# Side-chain requirements at a minibinder interface with Tenascin-R

A site built from strand, helix and loop poses a mixed chemical problem: its backbone groups need hydrogen-bond partners, its nonpolar side chains need cover, and its charges are costly to remove from water. Such a site on Tenascin-R from *Crassostrea gigas* was the target of a 72-residue minibinder. All structures and binding effects described here were computed, and none was measured.

The target sequence, possibly a single domain of the protein: MTWTDYESGFGSLTEFWIGNAYIHELTTDLGQNHLQIEIVTTTYEKITTDYAFHIDDVNNEYRLHVSDFVGLQGDPFTNSGSCTECANGMKFTTRDRDNDNDPEVNCATSSGGGWWHNGCQRSNLNGRAGQTNYRHGLNWDGLTDISSVEMKVRKP

The starting binder: MVLFRMPKSKGKLSKEEVKKIKRILYNVMKNLVKDADLIEVEGSYDEKEDTYYFRAKAYKGGKIYELKIEQN

Predicted structure:
């Protein structure tokens, strides 16, 4: 999936990315800036995480802004310790537009999905499924045993 | 695999907010169902839940395609 695909949206009616242009409009102009992420593990355990959330427009390449983390798991967007893999404050990266902080690789290519990559990731919900190394695919705070993901926005 | 559900909003939305969300849903459906013959987008306010809901349908080749909407 290219920059344009992530910008305008892609997928099917049962599994899609709505589009970064629309996420920007929803989370800024329309006030839909409460994000809930729901993850179902391969053992059917549910994990939910909540944020205050918005992204910039295309002029700042859909840069991620999150705060007010709520969850029982770690926070990979703003993770404590070394923040070289944290997504908060990062521009969006795709295989054809490299905005990450890794000087050697395009993080979207190496992980199989577009995301707010840093150097590279401690989260990627668009990444390649079934990887045991979280840096190479689908993960949330290093958890890779994921069967489904849902990102939802609403007004607070 | 990432799903991005449509916004669910407590309380009534303004007429302008409804119009903007309907435009977004129309464009999303147009992109997900290429070359649709017709796209319908409806919004309704549920007084019991105090919540605004949206539904989008695309008609193509005699078939109806519907975007799944937040169910909370």

In the starting model, the binder's first strand paired with the target strand around Met151. Its helix ran across target Tyr22 and Leu26 toward the loop bearing target Leu13, which its fourth strand also touched. Each mutant was made from, and compared with, the incumbent, meaning the best design up to that point.

## The first strand and its surroundings

Changing phenylalanine 4 to leucine and leucine 13 to glutamine was predicted to leave binding about the same. The smaller residue 4 kept target Ile18 but exchanged Ile23 and Val153 for Leu26, suggesting that one nonpolar contact could stand in for another. Binder residue 13 remained at the fringe. Neither substitution was kept.

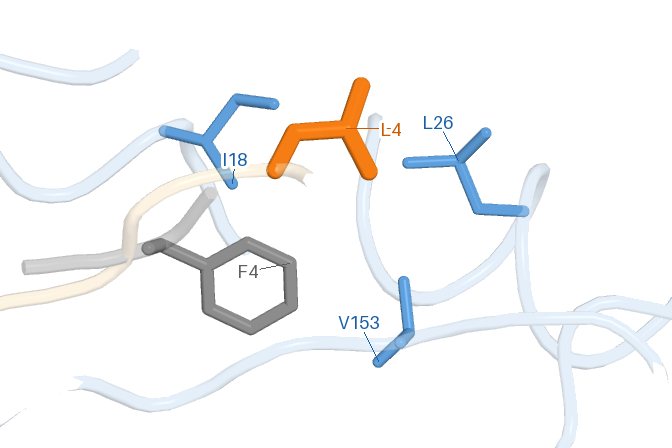
Phenylalanine 4 to leucine near target Ile18, Leu26 and Val153, with the old binder laid onto the new pose, the old side chain gray, the new one orange and target residues blue. These views use one predicted model apiece and draw its polar contacts as dashes; the discussion ignores those that don't recur across predictions.

Leucine 3 to threonine was predicted to be harmless but brought no clear gain. Threonine formed a hydrogen bond with target Glu150, while the backbone bond to target Val149 disappeared, and the two changes may have cancelled. The starting design remained the incumbent.

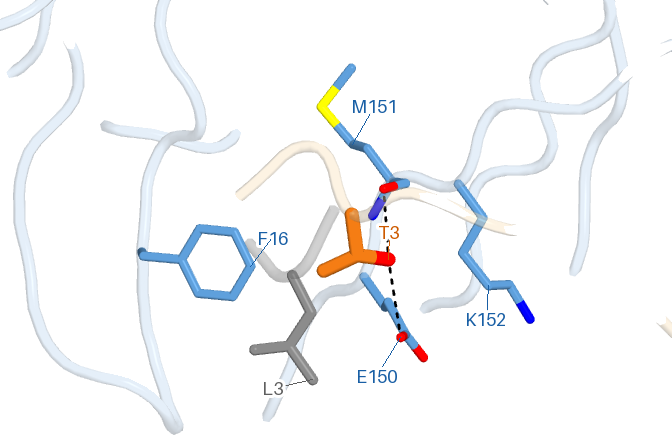
Leucine 3 to threonine, superposed beside target Phe16, Glu150, Met151 and Lys152.

Proline 7 to tyrosine, with asparagine 31 to arginine, was predicted to improve binding. Proline lacks a backbone amide hydrogen and suits strand pairing poorly. Tyr7 made a backbone hydrogen bond with target Val153, bonded to Arg154 and lay along Lys152. In the binder's helix, Arg31 rested against target Ser8 and Gly9. Either substitution could have supplied the gain, and both were carried forward.

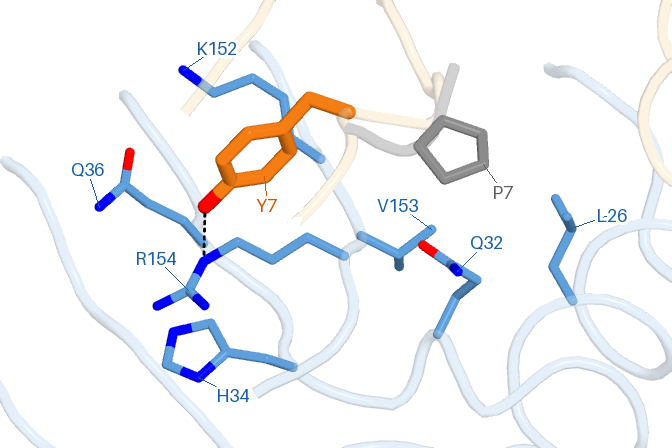
Proline 7 to tyrosine among target residues including Gln32, Lys152, Val153 and Arg154.

The modelled interface deteriorated in a mutant combining phenylalanine 4 to tyrosine, lysine 8 to arginine and leucine 67 to serine. Binder Phe4 had sat among target Trp17, Ile18, Ile23, Phe53, Met151 and Val153. Of these, tyrosine retained only Ile18 and Val153, perhaps because its hydroxyl was costly to bury. Binder Arg5 also lost its backbone pairing, Arg8 lay near the like charge of target Arg154, and Ser67 no longer reached target Phe16.

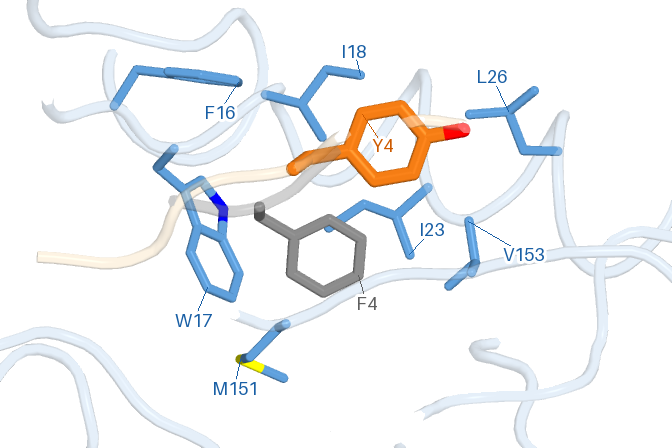
Phenylalanine 4 to tyrosine, with target residues including Phe16, Ile18, Ile23 and Val153.

Tyrosine 7 to aspartate, isoleucine 24 to tryptophan and tyrosine 65 to methionine were together expected to reduce affinity greatly. The replaced residues had touched the target's strand, helix and loop, respectively. The mutant could not be placed reliably on the target, so its contacts offered no explanation.

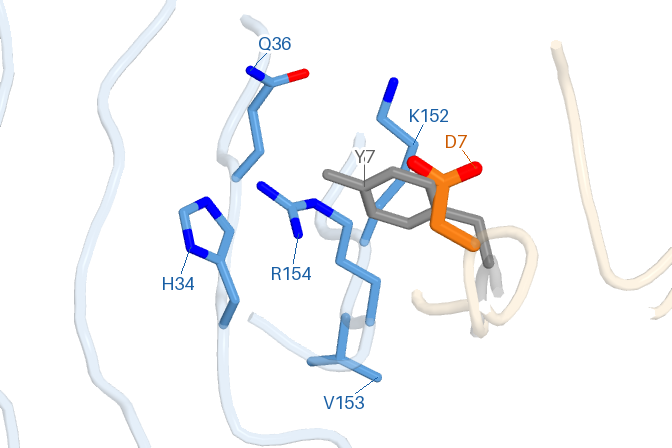
Tyrosine 7 to aspartate, with target His34, Gln36, Lys152, Val153 and Arg154.

A mutant carrying valine 2 to alanine, leucine 13 to methionine and lysine 20 to arginine was predicted to boost binding. Ala2 traded a backbone bond with target Phe16 for bonds with Leu125 and Asn126. Arg20 kept the lysine's contact with target Leu30 and added salt bridges to Glu25 and Asp29, a natural match for its broad guanidinium group. Met13 only grazed the target. The gain plausibly came from position 2 or 20, and all three substitutions entered the incumbent.

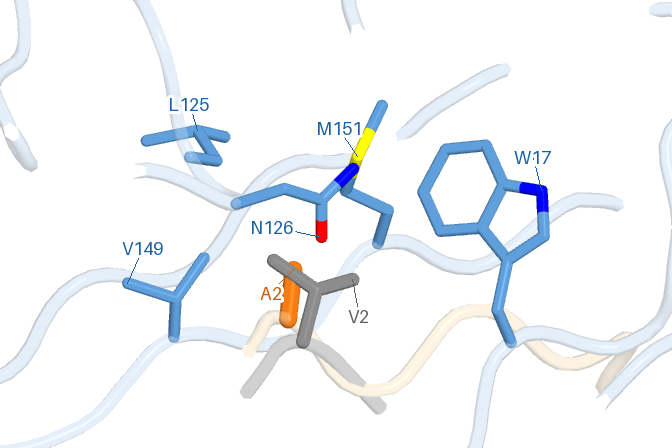
Valine 2 to alanine beside target Trp17, Leu125, Asn126, Val149 and Met151.

## The middle of the helix and the amino-terminal segment

On its own, isoleucine 24 to leucine was predicted to impair binding. Isoleucine had lain against Tyr22, Glu25 and Leu26 of the target helix, whereas leucine missed Glu25. Since the two are isomers, the result pointed to side-chain shape as the likely cause.

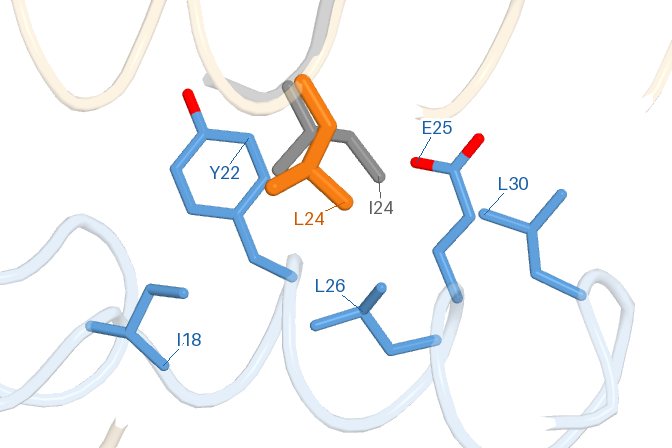
Isoleucine 24 to leucine opposite target Ile18, Tyr22, Glu25, Leu26 and Leu30.

Isoleucine 24 to valine was also predicted to be harmful. Valine preserved the branch near the backbone but, being a carbon shorter, reached only target Tyr22. Binder Glu17 lost touch with target Leu30 as well. The position thus appeared to need both the length and the branching of isoleucine, which was retained.

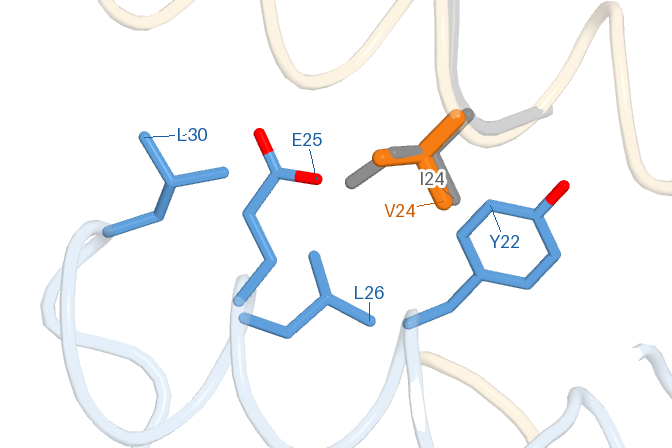
Isoleucine 24 to valine opposite target Tyr22, Glu25, Leu26 and Leu30.

Pairing leucine 3 to isoleucine with serine 9 to arginine was expected to reduce affinity. Residue 3 lost its backbone bond to target Val149, and binder Phe4 lost those to target Phe16 and Ile18. Arg9 gave up the serine's hydrogen bond to target Gln32 and set a positive charge beside Lys155. Looser pairing, repulsion or both could have been responsible.

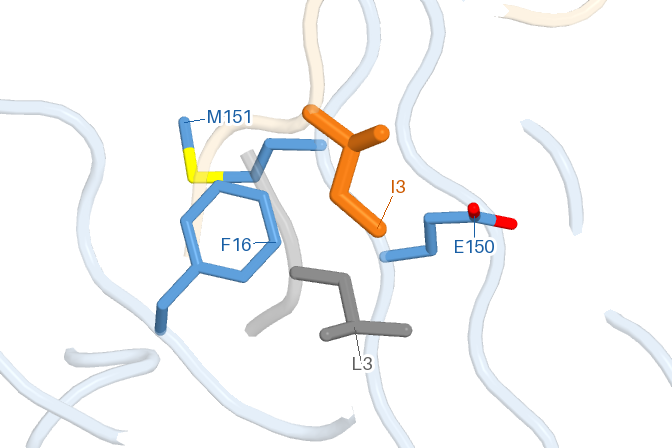
Leucine 3 to isoleucine, superposed beside target Phe16, Glu150 and Met151.

With alanine 2 to glutamine and leucine 67 to alanine, the modelled interface deteriorated. Gln2 left the alanine's place by target Leu125, Asn126, Val149 and Met151 and lay against Phe16, as though too large or polar for the original niche. Ala67 lost the leucine's contact with target Phe16, just as serine had.

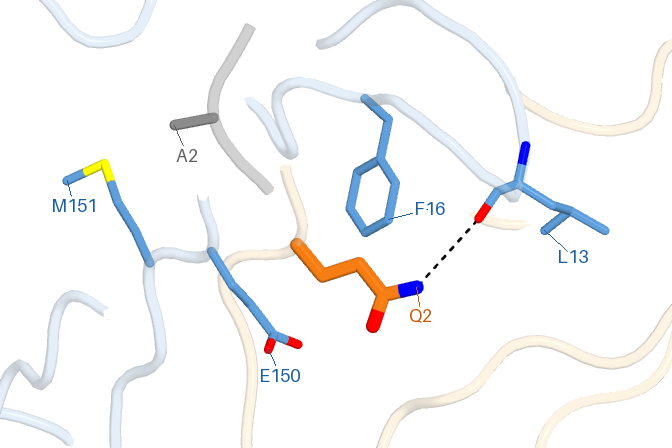
Alanine 2 to glutamine, superposed near target Leu13, Phe16, Glu150 and Met151.

## The target loop and the flanks of the interface

Tyrosine 65 to threonine and glutamate 66 to leucine were jointly predicted to diminish binding. Thr65 still touched target Leu13, Leu66 made no lasting contact, and binder Arg5 and Leu67 even gained packing. The contacts did not explain the loss.

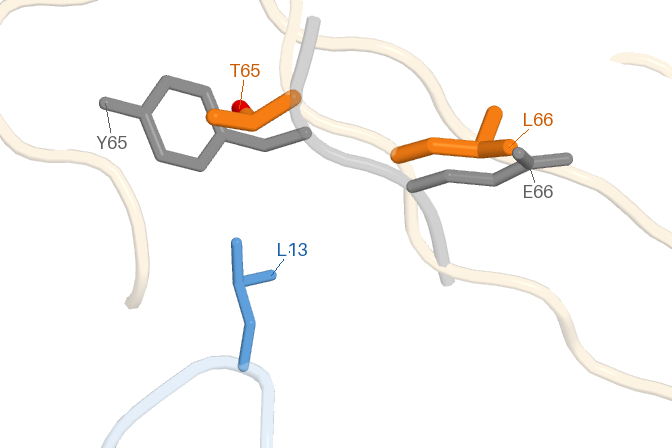
Tyrosine 65 to threonine and glutamate 66 to leucine beside target Leu13.

The mutant with methionine 1 to valine and leucine 32 to histidine was predicted to impair binding. Val1 kept target Phe10 but fell short of Glu15 and Phe16. His32 bonded to the backbone of target Gly11, yet it too lost Phe16. New polar contacts apparently did not repay the loss of nonpolar cover on that ring, although neither substitution was tested alone.

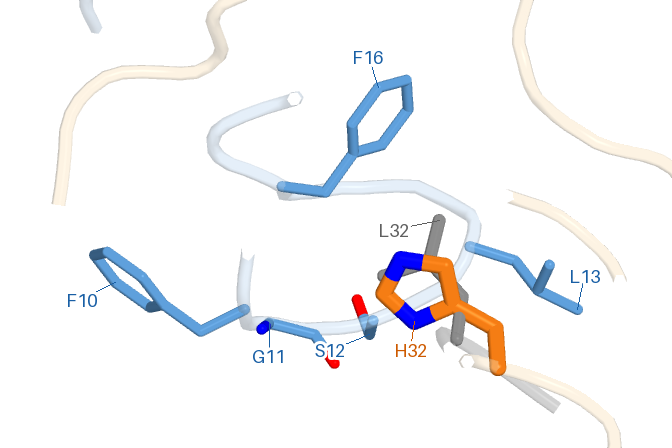
Leucine 32 to histidine against target Phe10, Gly11, Ser12, Leu13 and Phe16.

Reversing a charge, arginine 31 to aspartate, was expected to reduce affinity. Arginine had lain over target Ser8 and Gly9 and bonded to the Ser8 backbone, whereas aspartate scarcely reached that serine. A short carboxylate cannot donate a hydrogen bond to a backbone carbonyl, which probably made it a poor partner here.

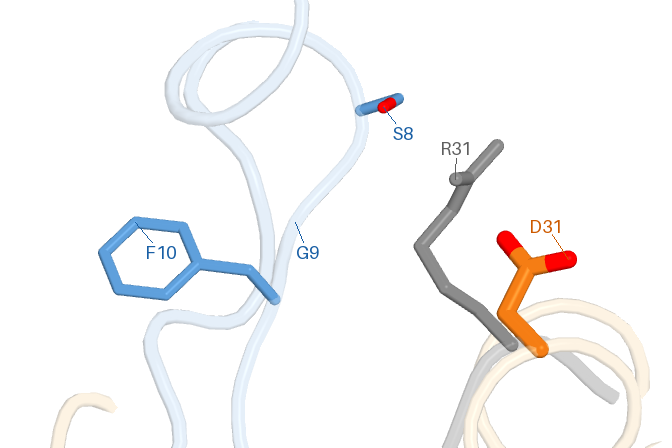
Arginine 31 to aspartate near target Ser8, Gly9 and Phe10.

The modelled interface deteriorated sharply with leucine 3 to phenylalanine, isoleucine 24 to threonine and tyrosine 65 to phenylalanine. Phe3 turned to target Trp17, Ile18, Ile23 and Met151, the usual partners of binder Phe4, suggesting a slip in strand register. Thr24 bonded to target Glu25 but lost Leu26, while Phe65 stayed on target Leu13. Hydrogen bonds from binder Ala2 and Tyr7 were lost too.

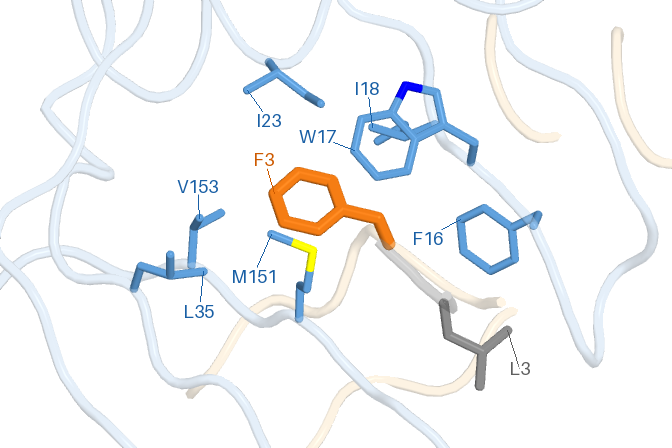
Leucine 3 to phenylalanine among target residues including Trp17, Ile18, Ile23 and Met151.

Glutamate 17 to leucine, together with arginine 20 to valine, was predicted to be very harmful. Both new side chains touched target Leu30, but the salt bridges from position 17 to target Lys155 and from position 20 to target Glu25 and Asp29 were gone. Contacts along the binder's first strand also thinned. A new bridge from binder Arg31 to target Asp5 seemingly could not compensate, and the incumbent stood.

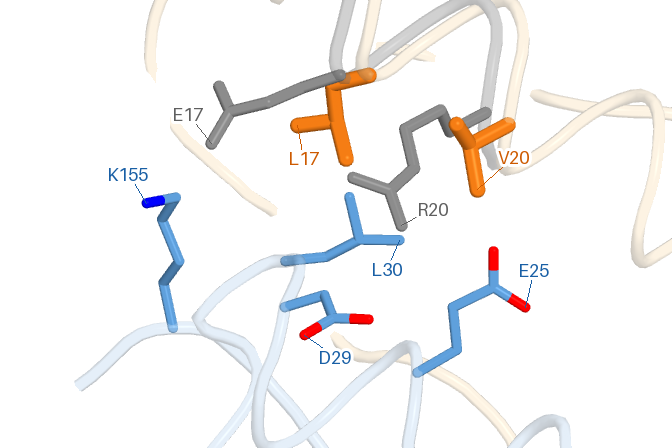
Arginine 20 to valine and glutamate 17 to leucine, with target Glu25, Asp29, Leu30 and Lys155.

## The paired strands

Leucine 3 to valine was expected to enhance affinity, and this mutant became the incumbent. Valine kept the backbone bonds to target Val149 and Met151, while binder Phe4 gained contact with target Leu35 and binder Arg5 with target Glu150. Its preference for strands could hardly be the whole reason, since threonine shares that preference and had been neutral in the starting design. A compact, nonpolar side chain may have let its neighbours settle closer without disturbing the pairing.

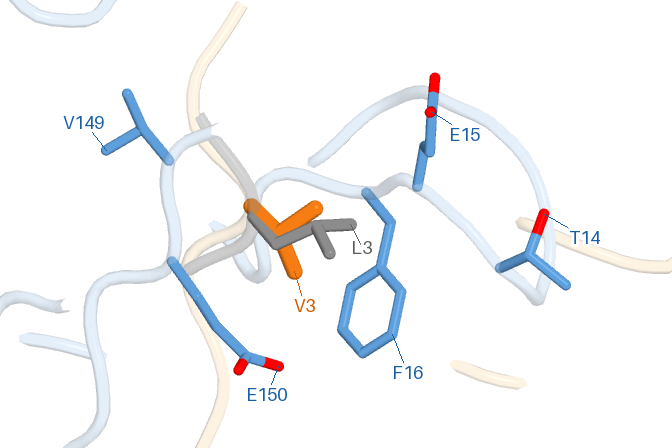
Leucine 3 to valine beside target Thr14, Glu15, Phe16, Val149 and Glu150.

Trimming arginine 5 to alanine was predicted to diminish binding. The backbone bonds to target Met151 and Val153 survived, but the salt bridge to Glu150 and the packing against Glu150 and Lys152 did not. Those side-chain contacts appeared to outweigh any repulsion between the arginine and target Lys152.

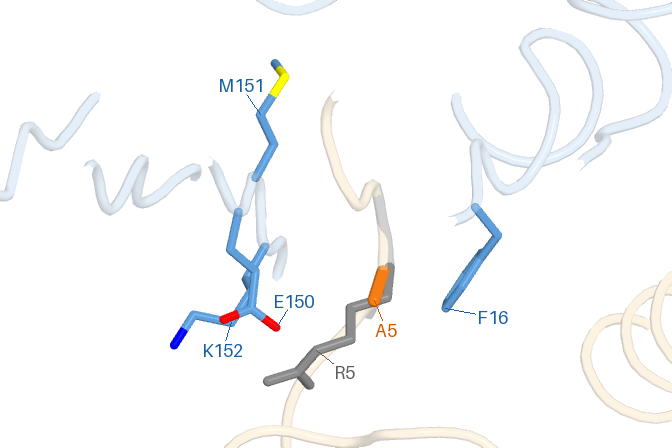
Arginine 5 to alanine beside target Phe16, Glu150, Met151 and Lys152.

Combining alanine 2 to isoleucine, valine 3 to leucine and arginine 5 to alanine was predicted to impair binding. Ile2 took over the backbone bond to target Met151, Leu3 moved against target Ile18 and Ile23, and Ala5 was left almost out of contact. Residues 2 and 3 had each assumed the role of the next residue, which again suggested a shifted register. None of these substitutions was kept.

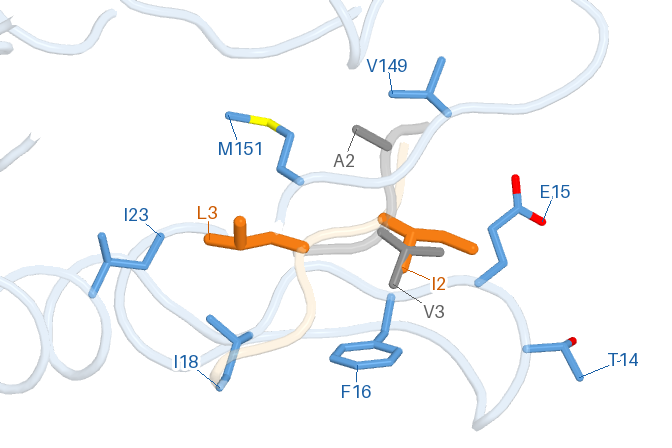
Alanine 2 to isoleucine and valine 3 to leucine, with target residues including Phe16, Ile18, Ile23 and Met151.

## The interface as a whole

The best design carried valine 2 to alanine, leucine 3 to valine, proline 7 to tyrosine, leucine 13 to methionine, lysine 20 to arginine and asparagine 31 to arginine. Together these were predicted to improve binding greatly over the start, and the interface was modelled with confidence.

Its sequence: MAVFRMYKSKGKMSKEEVKRIKRILYNVMKRLVKDADLIEVEGSYDEKEDTYYFRAKAYKGGKIYELKIEQN

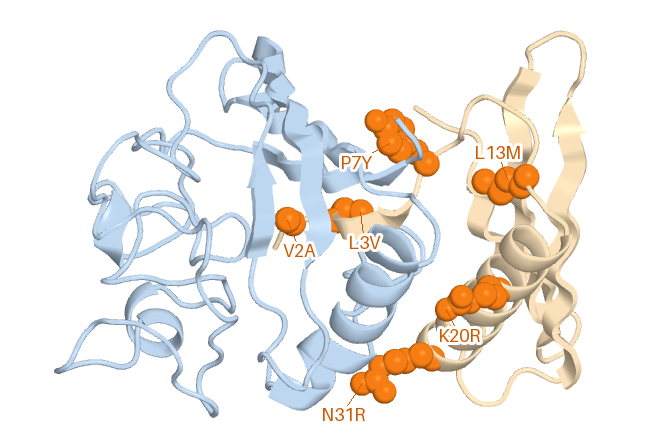
The whole final complex, with the target pale blue, the binder pale orange and side chains that differ from the start as orange spheres.

The predictions favored a binder strand held in register along target Val149 to Val153. This went with a small alanine at binder position 2, a compact valine at 3, an arginine at 5 reaching target Glu150, and a tyrosine at 7 continuing the backbone pairing. Position 4 called for a nonpolar side chain: phenylalanine filled the pocket, although leucine had been tolerated early on.

On the binder's helix, the models preferred isoleucine at 24 and arginine over aspartate at 31, both supported by single substitutions. Combined mutants suggested keeping the complementary charges of Glu17 and Arg20, along with the nonpolar cover that binder Met1, Leu32 and Leu67 gave target Phe16.

The predictions argued against reshaping binder residue 24, shortening Arg5 or placing an acid at 31. Less certainly, because the substitutions came in groups, they disfavored bulky residues at 2 or 3, a hydroxyl at 4, positive charges at 8 or 9, and nonpolar replacements for the helix's salt bridges.